Mutations in a minibinder against the anti-adapter protein IraP

The target is the anti-adapter protein IraP from Enterobacterales.

Target sequence: MLKPSVEASTEEKQLYGIKKAVIGLIEFVTTSLEQLGVDKLNEIVDPSLDELEVIIIELDKEASNYDDLNLRQALLLSRILISDIRQKNPEICAEGSRMLRRAQIL

Starting binder sequence: MKALEKVMLFMFRSLAGFEVEEVDNDDFRVVAVETDDGSFAGVLAIKNKNTGLYAAFVFIDGDMELERDLDEDEVEELIEEVKNQ

All structures and effects on binding described here are predicted by computation, and none has been measured in a laboratory.

The first variant changes binder Met11 to Val in the first helix and Phe57 to His in the fourth strand. In the starting design, which is the initial baseline, both rest against target Phe28, and Phe57 also meets target Glu27. The pair is computed to be strongly unfavorable. The binder cannot be placed reliably, so its new contacts are unknown. Poorer hydrophobic cover of target Phe28 is a plausible cause, but neither mutation can be singled out.

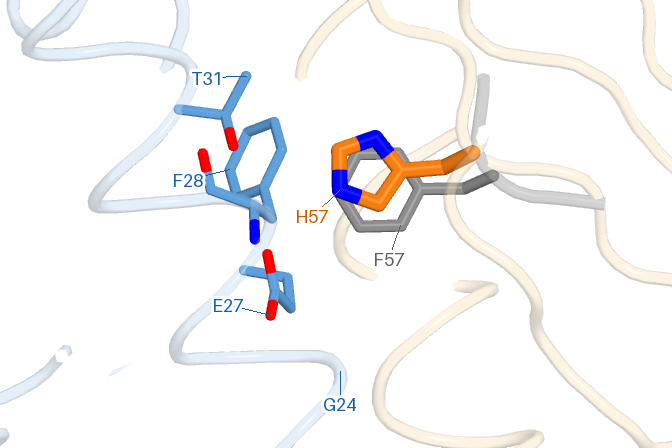
Binder Phe57 to His, with the old side chain in gray, the new one in orange, and target Gly24, Glu27, Phe28 and Thr31 in blue. Here and below, any dashes link polar atoms that lie close in one sampled model; the text goes by what most predictions agree on, which may be fewer bonds.

The next variant combines Lys6 to Arg, at a first-helix salt bridge to target Glu58, with Phe57 to Leu, over target Glu27 and Phe28. This combination is computed to be unfavorable. Arg6 preserves the salt bridge, while Leu57 touches target Phe28 but no longer Glu27. The missing aromatic ring is the likelier cause, though it is not tested separately.

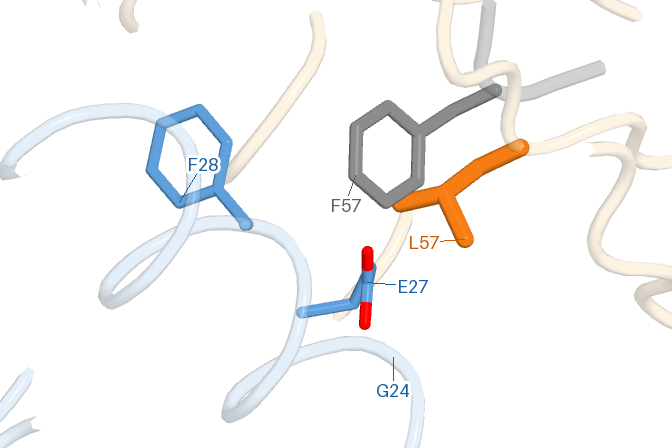
Binder Phe57 to Leu, beside target Gly24, Glu27 and Phe28.

Leu4 to Met alters a residue early in the binder's first helix that lies against target Lys20 and Ala21. The computed effect is neutral. Methionine keeps both partners, and binder Phe10 gains contact with target Leu25 and Phe28. The two hydrophobic side chains seem to do the same job, and Leu4 stays.

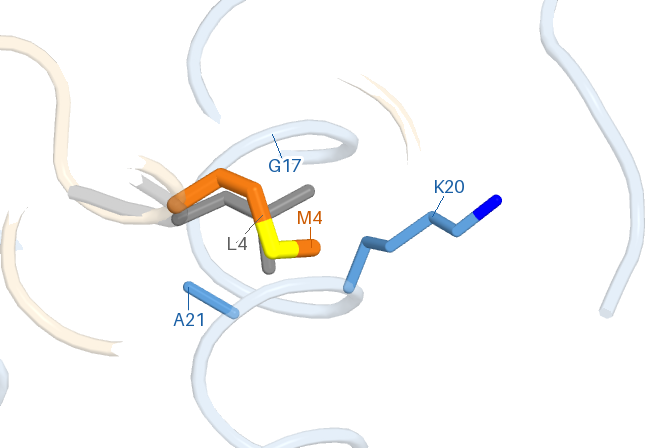
Binder Leu4 to Met, with target Gly17, Lys20 and Ala21.

Ser14 to Thr, in the binder's first helix, comes with Glu74 to Asp in its second. Ser14 only grazes target Phe28, Ile44, Val45 and Ser48, and Glu74 has no lasting contact with the target. The variant is computed to be favorable, and both mutations enter the baseline. Thr14 settles against target Ile44 and Val45, probably because its extra methyl group suits these hydrophobic residues. Asp74 remains out of contact, while binder Asp63 gains a hydrogen bond to target Tyr16.

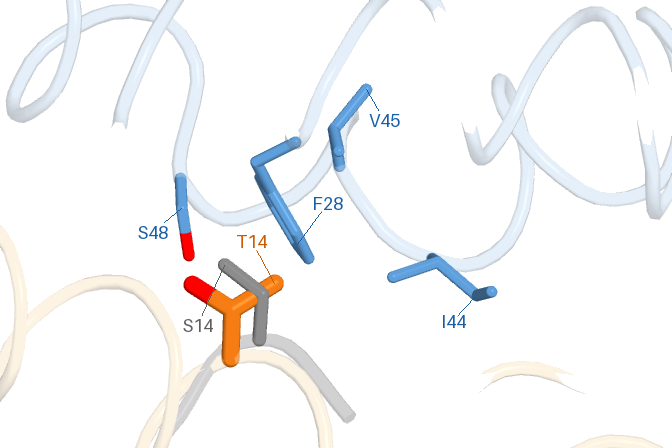
Binder Ser14 to Thr, near target Phe28, Ile44, Val45 and Ser48.

Asn48 to Arg and Lys49 to Tyr change the binder's third strand and the adjoining loop. Asn48 leans on target Gln35, and Lys49 forms a hydrogen bond with it, backbone to backbone. Together the mutations are computed to be unfavorable. Both interactions survive, and Arg48 adds a salt bridge to target Glu34. However, binder Ile46 leaves target Phe28 as nearby packing shifts toward target Gln35 and Thr31, a rearrangement that may cost more than the salt bridge returns.

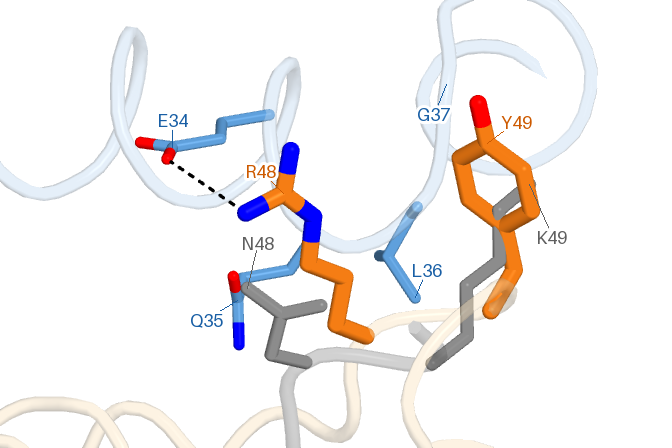
Binder Asn48 to Arg and Lys49 to Tyr, with target Glu34, Gln35, Leu36 and Gly37.

Thr14 to Ser removes a methyl group from the binder residue touching target Ile44 and Val45, leaving Asp74 in place. The reversal is computed to be unfavorable. Serine again makes only glancing contact, and the hydrogen bond from binder Asp63 to target Tyr16 disappears. Because this variant isolates position 14, it supports threonine as the source of the earlier gain.

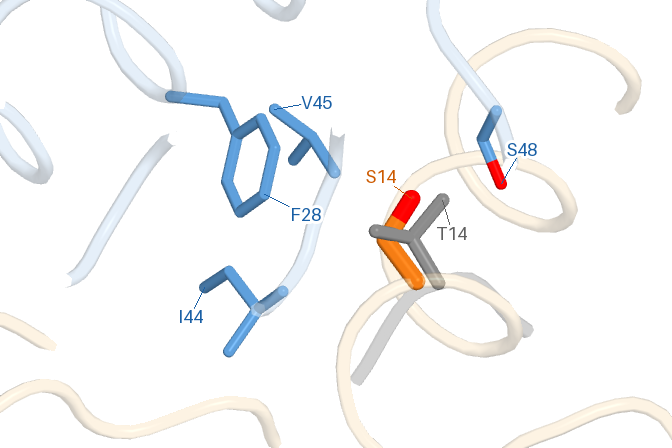
Binder Thr14 to Ser, near target Phe28, Ile44, Val45 and Ser48.

Another variant pairs Glu21 to Phe, at a binder loop position with no stable target contact, and Phe57 to His, over target Glu27 and Phe28. The result is computed to be strongly unfavorable. Phe21 finds no partner and His57 keeps the same neighbors, but salt bridges are lost from binder Asp63 to target Lys3 and from binder Arg68 to target Glu27. The smaller, more polar ring probably suits target Phe28 poorly, although a cost from Phe21 cannot be excluded.

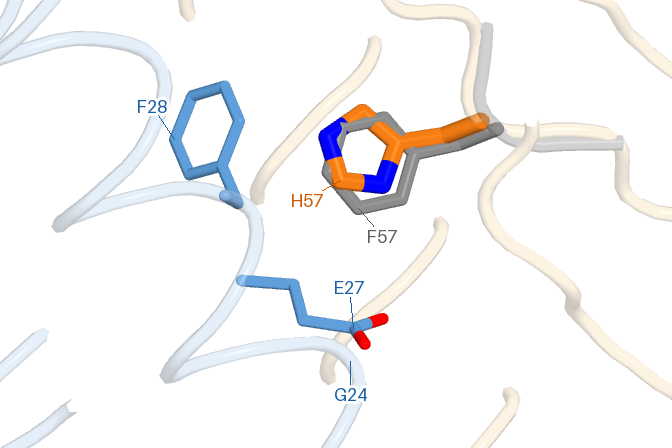
Binder Phe57 to His, beside target Gly24, Glu27 and Phe28.

Ile46 to Leu moves a side-chain branch in the binder's third strand, where isoleucine contacts target Phe28 and Leu36 and makes a backbone hydrogen bond to Gln35. This mutation is computed to be favorable and joins the baseline. Leu46 retains the hydrogen bond and now lies against target Thr31, Ser32 and Gln35. Binder Asn48 and Leu53 gain hydrogen bonds to target Gln35, and binder Ala55 closes in on it. This closer fit seems to outweigh losses elsewhere, including the salt bridge from binder Arg68 to target Glu27.

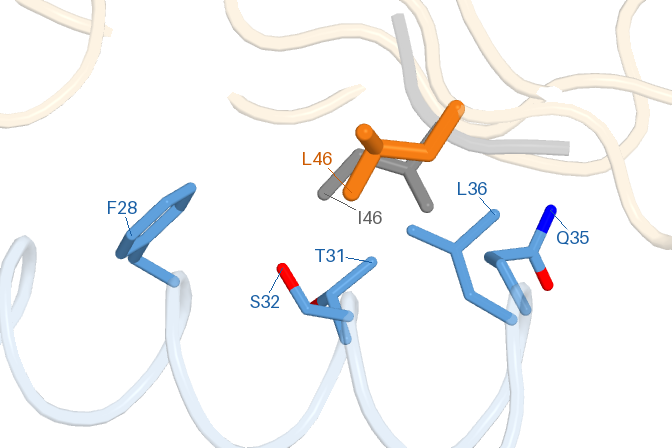
Binder Ile46 to Leu, with target Phe28, Thr31, Ser32, Gln35 and Leu36.

In the binder's own second strand, Phe28 to Tyr adds a hydroxyl to a ring that just brushes target Ile44. The change is computed to be neutral and is not kept. Tyrosine sits more fully against that isoleucine, but the added contact is apparently too modest to matter.

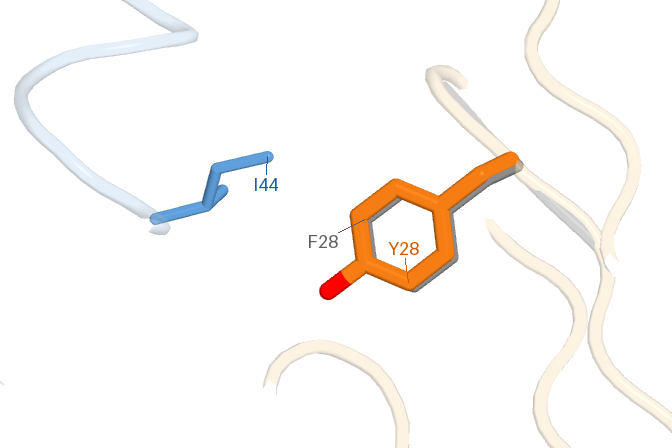
Binder Phe28 to Tyr, next to target Ile44.

Phe57 to Ser replaces the binder ring that now spans target Glu27, Phe28 and Thr31. On its own, this mutation is computed to be strongly unfavorable. Serine makes no consistent contact, and binder Leu46 and Asn48 lose their hydrogen bonds to target Gln35. The phenyl ring likely both covers the target helix and keeps the neighboring strand seated, consistent with the variants carrying leucine or histidine here.

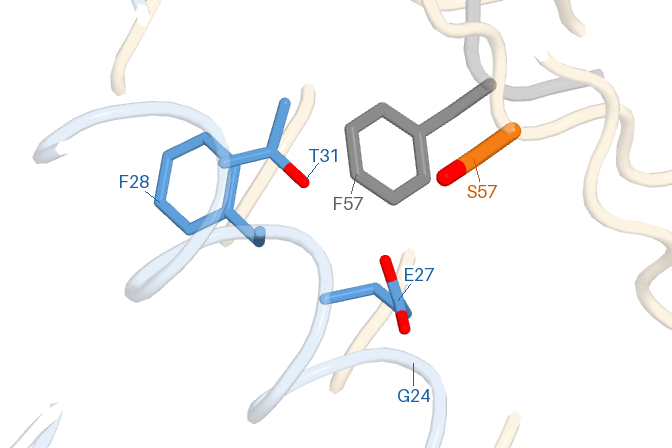
Binder Phe57 to Ser, with target Gly24, Glu27, Phe28 and Thr31.

Arg68 to Lys affects the binder's fifth strand, where arginine in the current baseline forms a salt bridge with target Glu34. Predicted binding is essentially unchanged, so Arg68 remains. Lysine makes the same bridge, suggesting that arginine's particular shape offers no advantage here.

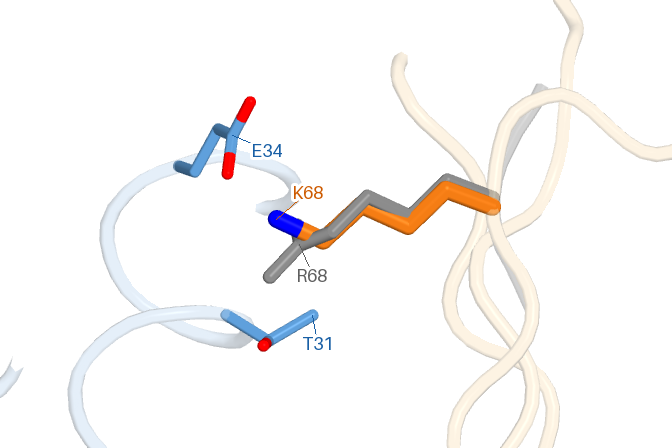
Binder Arg68 to Lys, near target Thr31 and Glu34.

Met11 to Trp puts a large ring system where the binder's first helix meets target Phe28. The variant is computed to be neutral and is set aside. Tryptophan keeps that contact and also reaches target Val29 and Leu52. Other contacts shift in both directions, with binder Val7 leaving target Ala21 and binder Leu46 leaving target Thr31. Making room for the bulk may cancel the value of its reach.

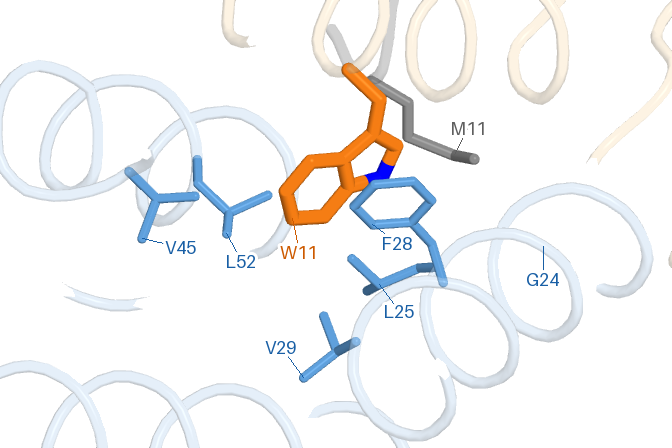
Binder Met11 to Trp, among target Gly24, Leu25, Phe28, Val29, Val45 and Leu52.

One turn earlier in that helix, Val7 to Ile enlarges a residue touching target Ala21 and Leu25. Its computed effect is neutral, and the baseline keeps valine. Isoleucine holds both contacts and extends to target Ile55, so valine probably already supplies the useful packing.

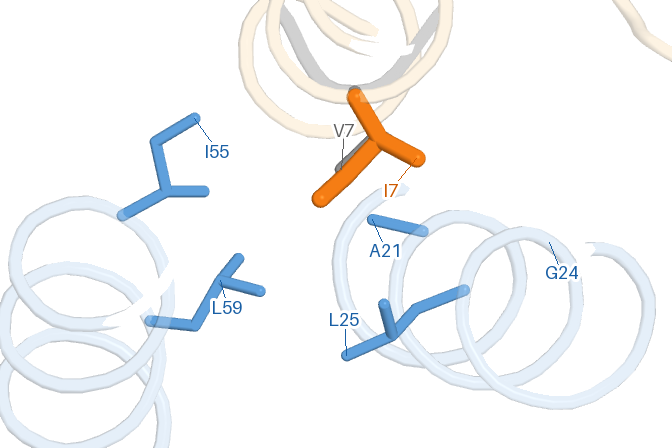
Binder Val7 to Ile, with target Ala21, Gly24, Leu25, Ile55 and Leu59.

Asp63 to Asn and Met64 to Ile alter adjacent residues in the binder's fifth strand. Asp63 forms salt bridges with target Lys3 and Lys20 and a hydrogen bond to Tyr16, while Met64 has a backbone hydrogen bond to target Lys20. The two together are computed to be strongly unfavorable. Asn63 makes only a hydrogen bond to target Lys20, and Ile64 has no persistent contact. Removing a negative charge beside the lysines is a likely cost, but the branched isoleucine may also disturb the strand.

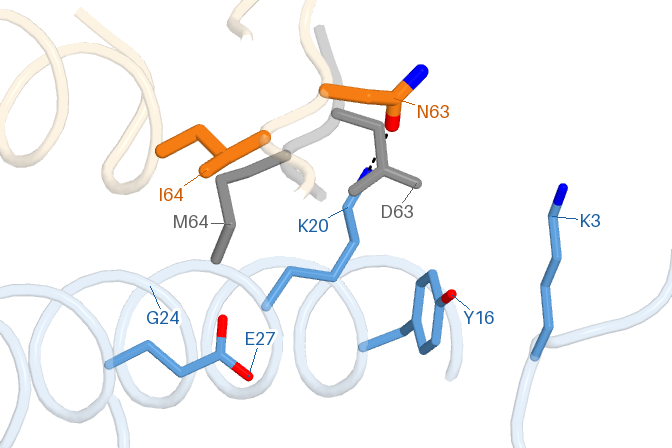
Binder Asp63 to Asn and Met64 to Ile, with target Lys3, Tyr16, Lys20, Gly24 and Glu27.

Leu4 to Asp introduces a negative charge where the binder rests on target Lys20 and Ala21. It is computed to be unfavorable. Aspartate touches both residues without forming a salt bridge to the lysine. Since methionine is tolerated, this site probably prefers a nonpolar partner for the alanine and the lysine's hydrocarbon stem.

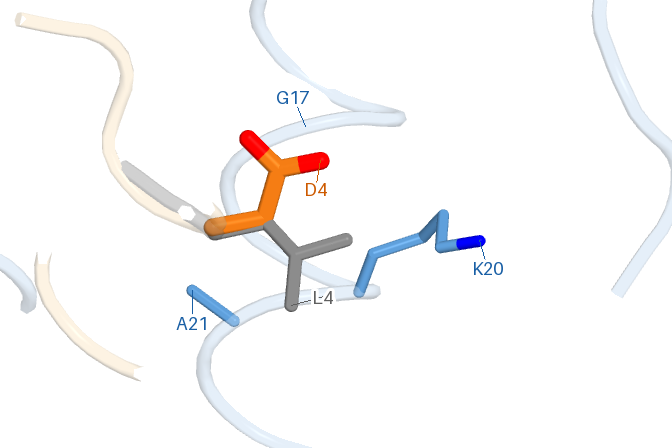
Binder Leu4 to Asp, with target Gly17, Lys20 and Ala21.

Leu15 to Phe places an aromatic ring late in the binder's first helix, where leucine contacts target Phe28 and Ile44. Computed to be favorable, the mutation is carried into the baseline. Phe15 keeps both partners and reaches target Leu36. Binder Thr14, Phe28 and Leu46 also gain contact with target Val45, Ile44 and Leu36, respectively, though some contacts lapse elsewhere. The larger ring appears to fill this hydrophobic patch more completely.

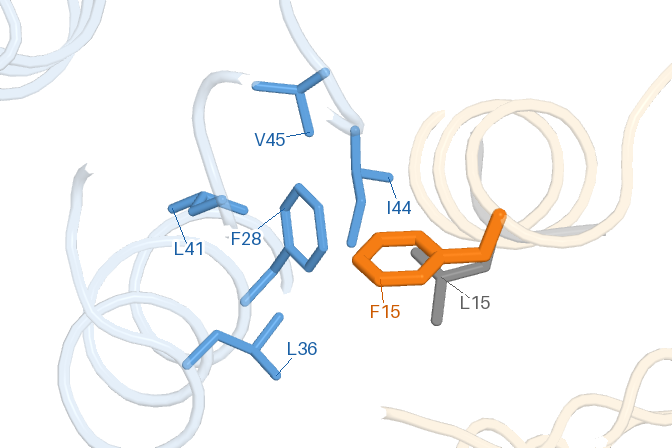
Binder Leu15 to Phe, among target Phe28, Leu36, Leu41, Ile44 and Val45.

Lys49 to Gln is tried alongside Arg68 to Ser. Binder Lys49 now only skims target Gln35, while Arg68 has a hydrogen bond to target Thr31 and a salt bridge to Glu34, but lies near the like charge of target Arg101. The pair is computed to be neutral and is not adopted. Gln49 makes a backbone hydrogen bond with target Gln35 and touches target Leu36, which binder Leu46 releases. Ser68 falls out of contact. Its lost attractions may be balanced by relief from repulsion or by the Gln49 contacts.

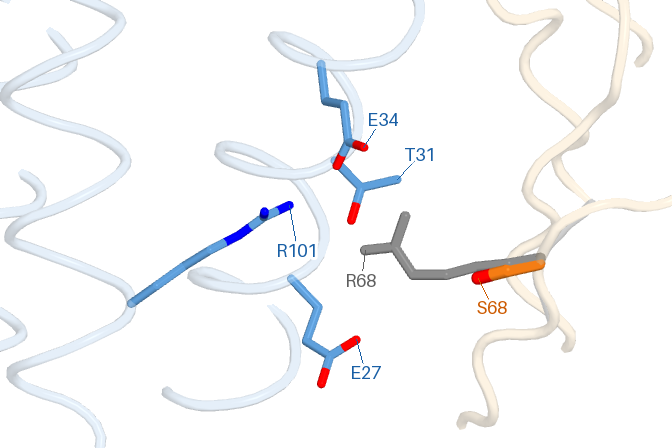
Binder Arg68 to Ser, near target Glu27, Thr31, Glu34 and Arg101.

The best design overall carries Ser14 to Thr, Leu15 to Phe, Ile46 to Leu and the accompanying Glu74 to Asp. Relative to the start it is computed to be strongly favorable, and its interface is predicted with confidence.

Final binder sequence: MKALEKVMLFMFRTFAGFEVEEVDNDDFRVVAVETDDGSFAGVLALKNKNTGLYAAFVFIDGDMELERDLDEDDVEELIEEVKNQ

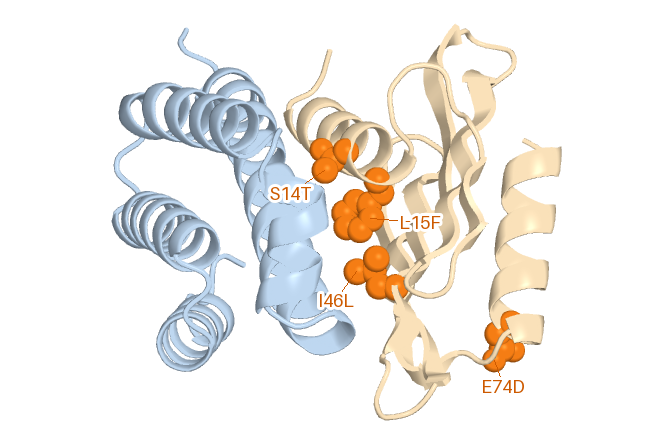
The whole final complex, with the target in pale blue, the binder in pale orange, and side chains that differ from the start as orange spheres.

Against IraP, the predictions favor close hydrophobic packing around target Phe28, Leu36, Ile44 and Val45. On the binder, that means phenylalanine at 57 and 15, threonine at 14, and leucine at 46, which appears to seat the sheet around target Gln35. They also favor a nonpolar residue at binder position 4 and keeping Asp63 and Met64 together near target Lys20. Binder Phe10 contacts target Phe28, Ser48, Glu51, Leu52 and Ile55, and binder Arg13 and Asp27 pair with target Glu51 and Lys40, respectively, but no variant tests these positions.

The predictions argue against smaller or more polar residues at binder position 57, aspartate at 4, Asn63 combined with Ile64, and Arg48 combined with Tyr49. Extra bulk at binder positions 7, 11 and 28 adds contacts without improving predicted binding, so a new contact is best judged together with what it does to the surrounding interface.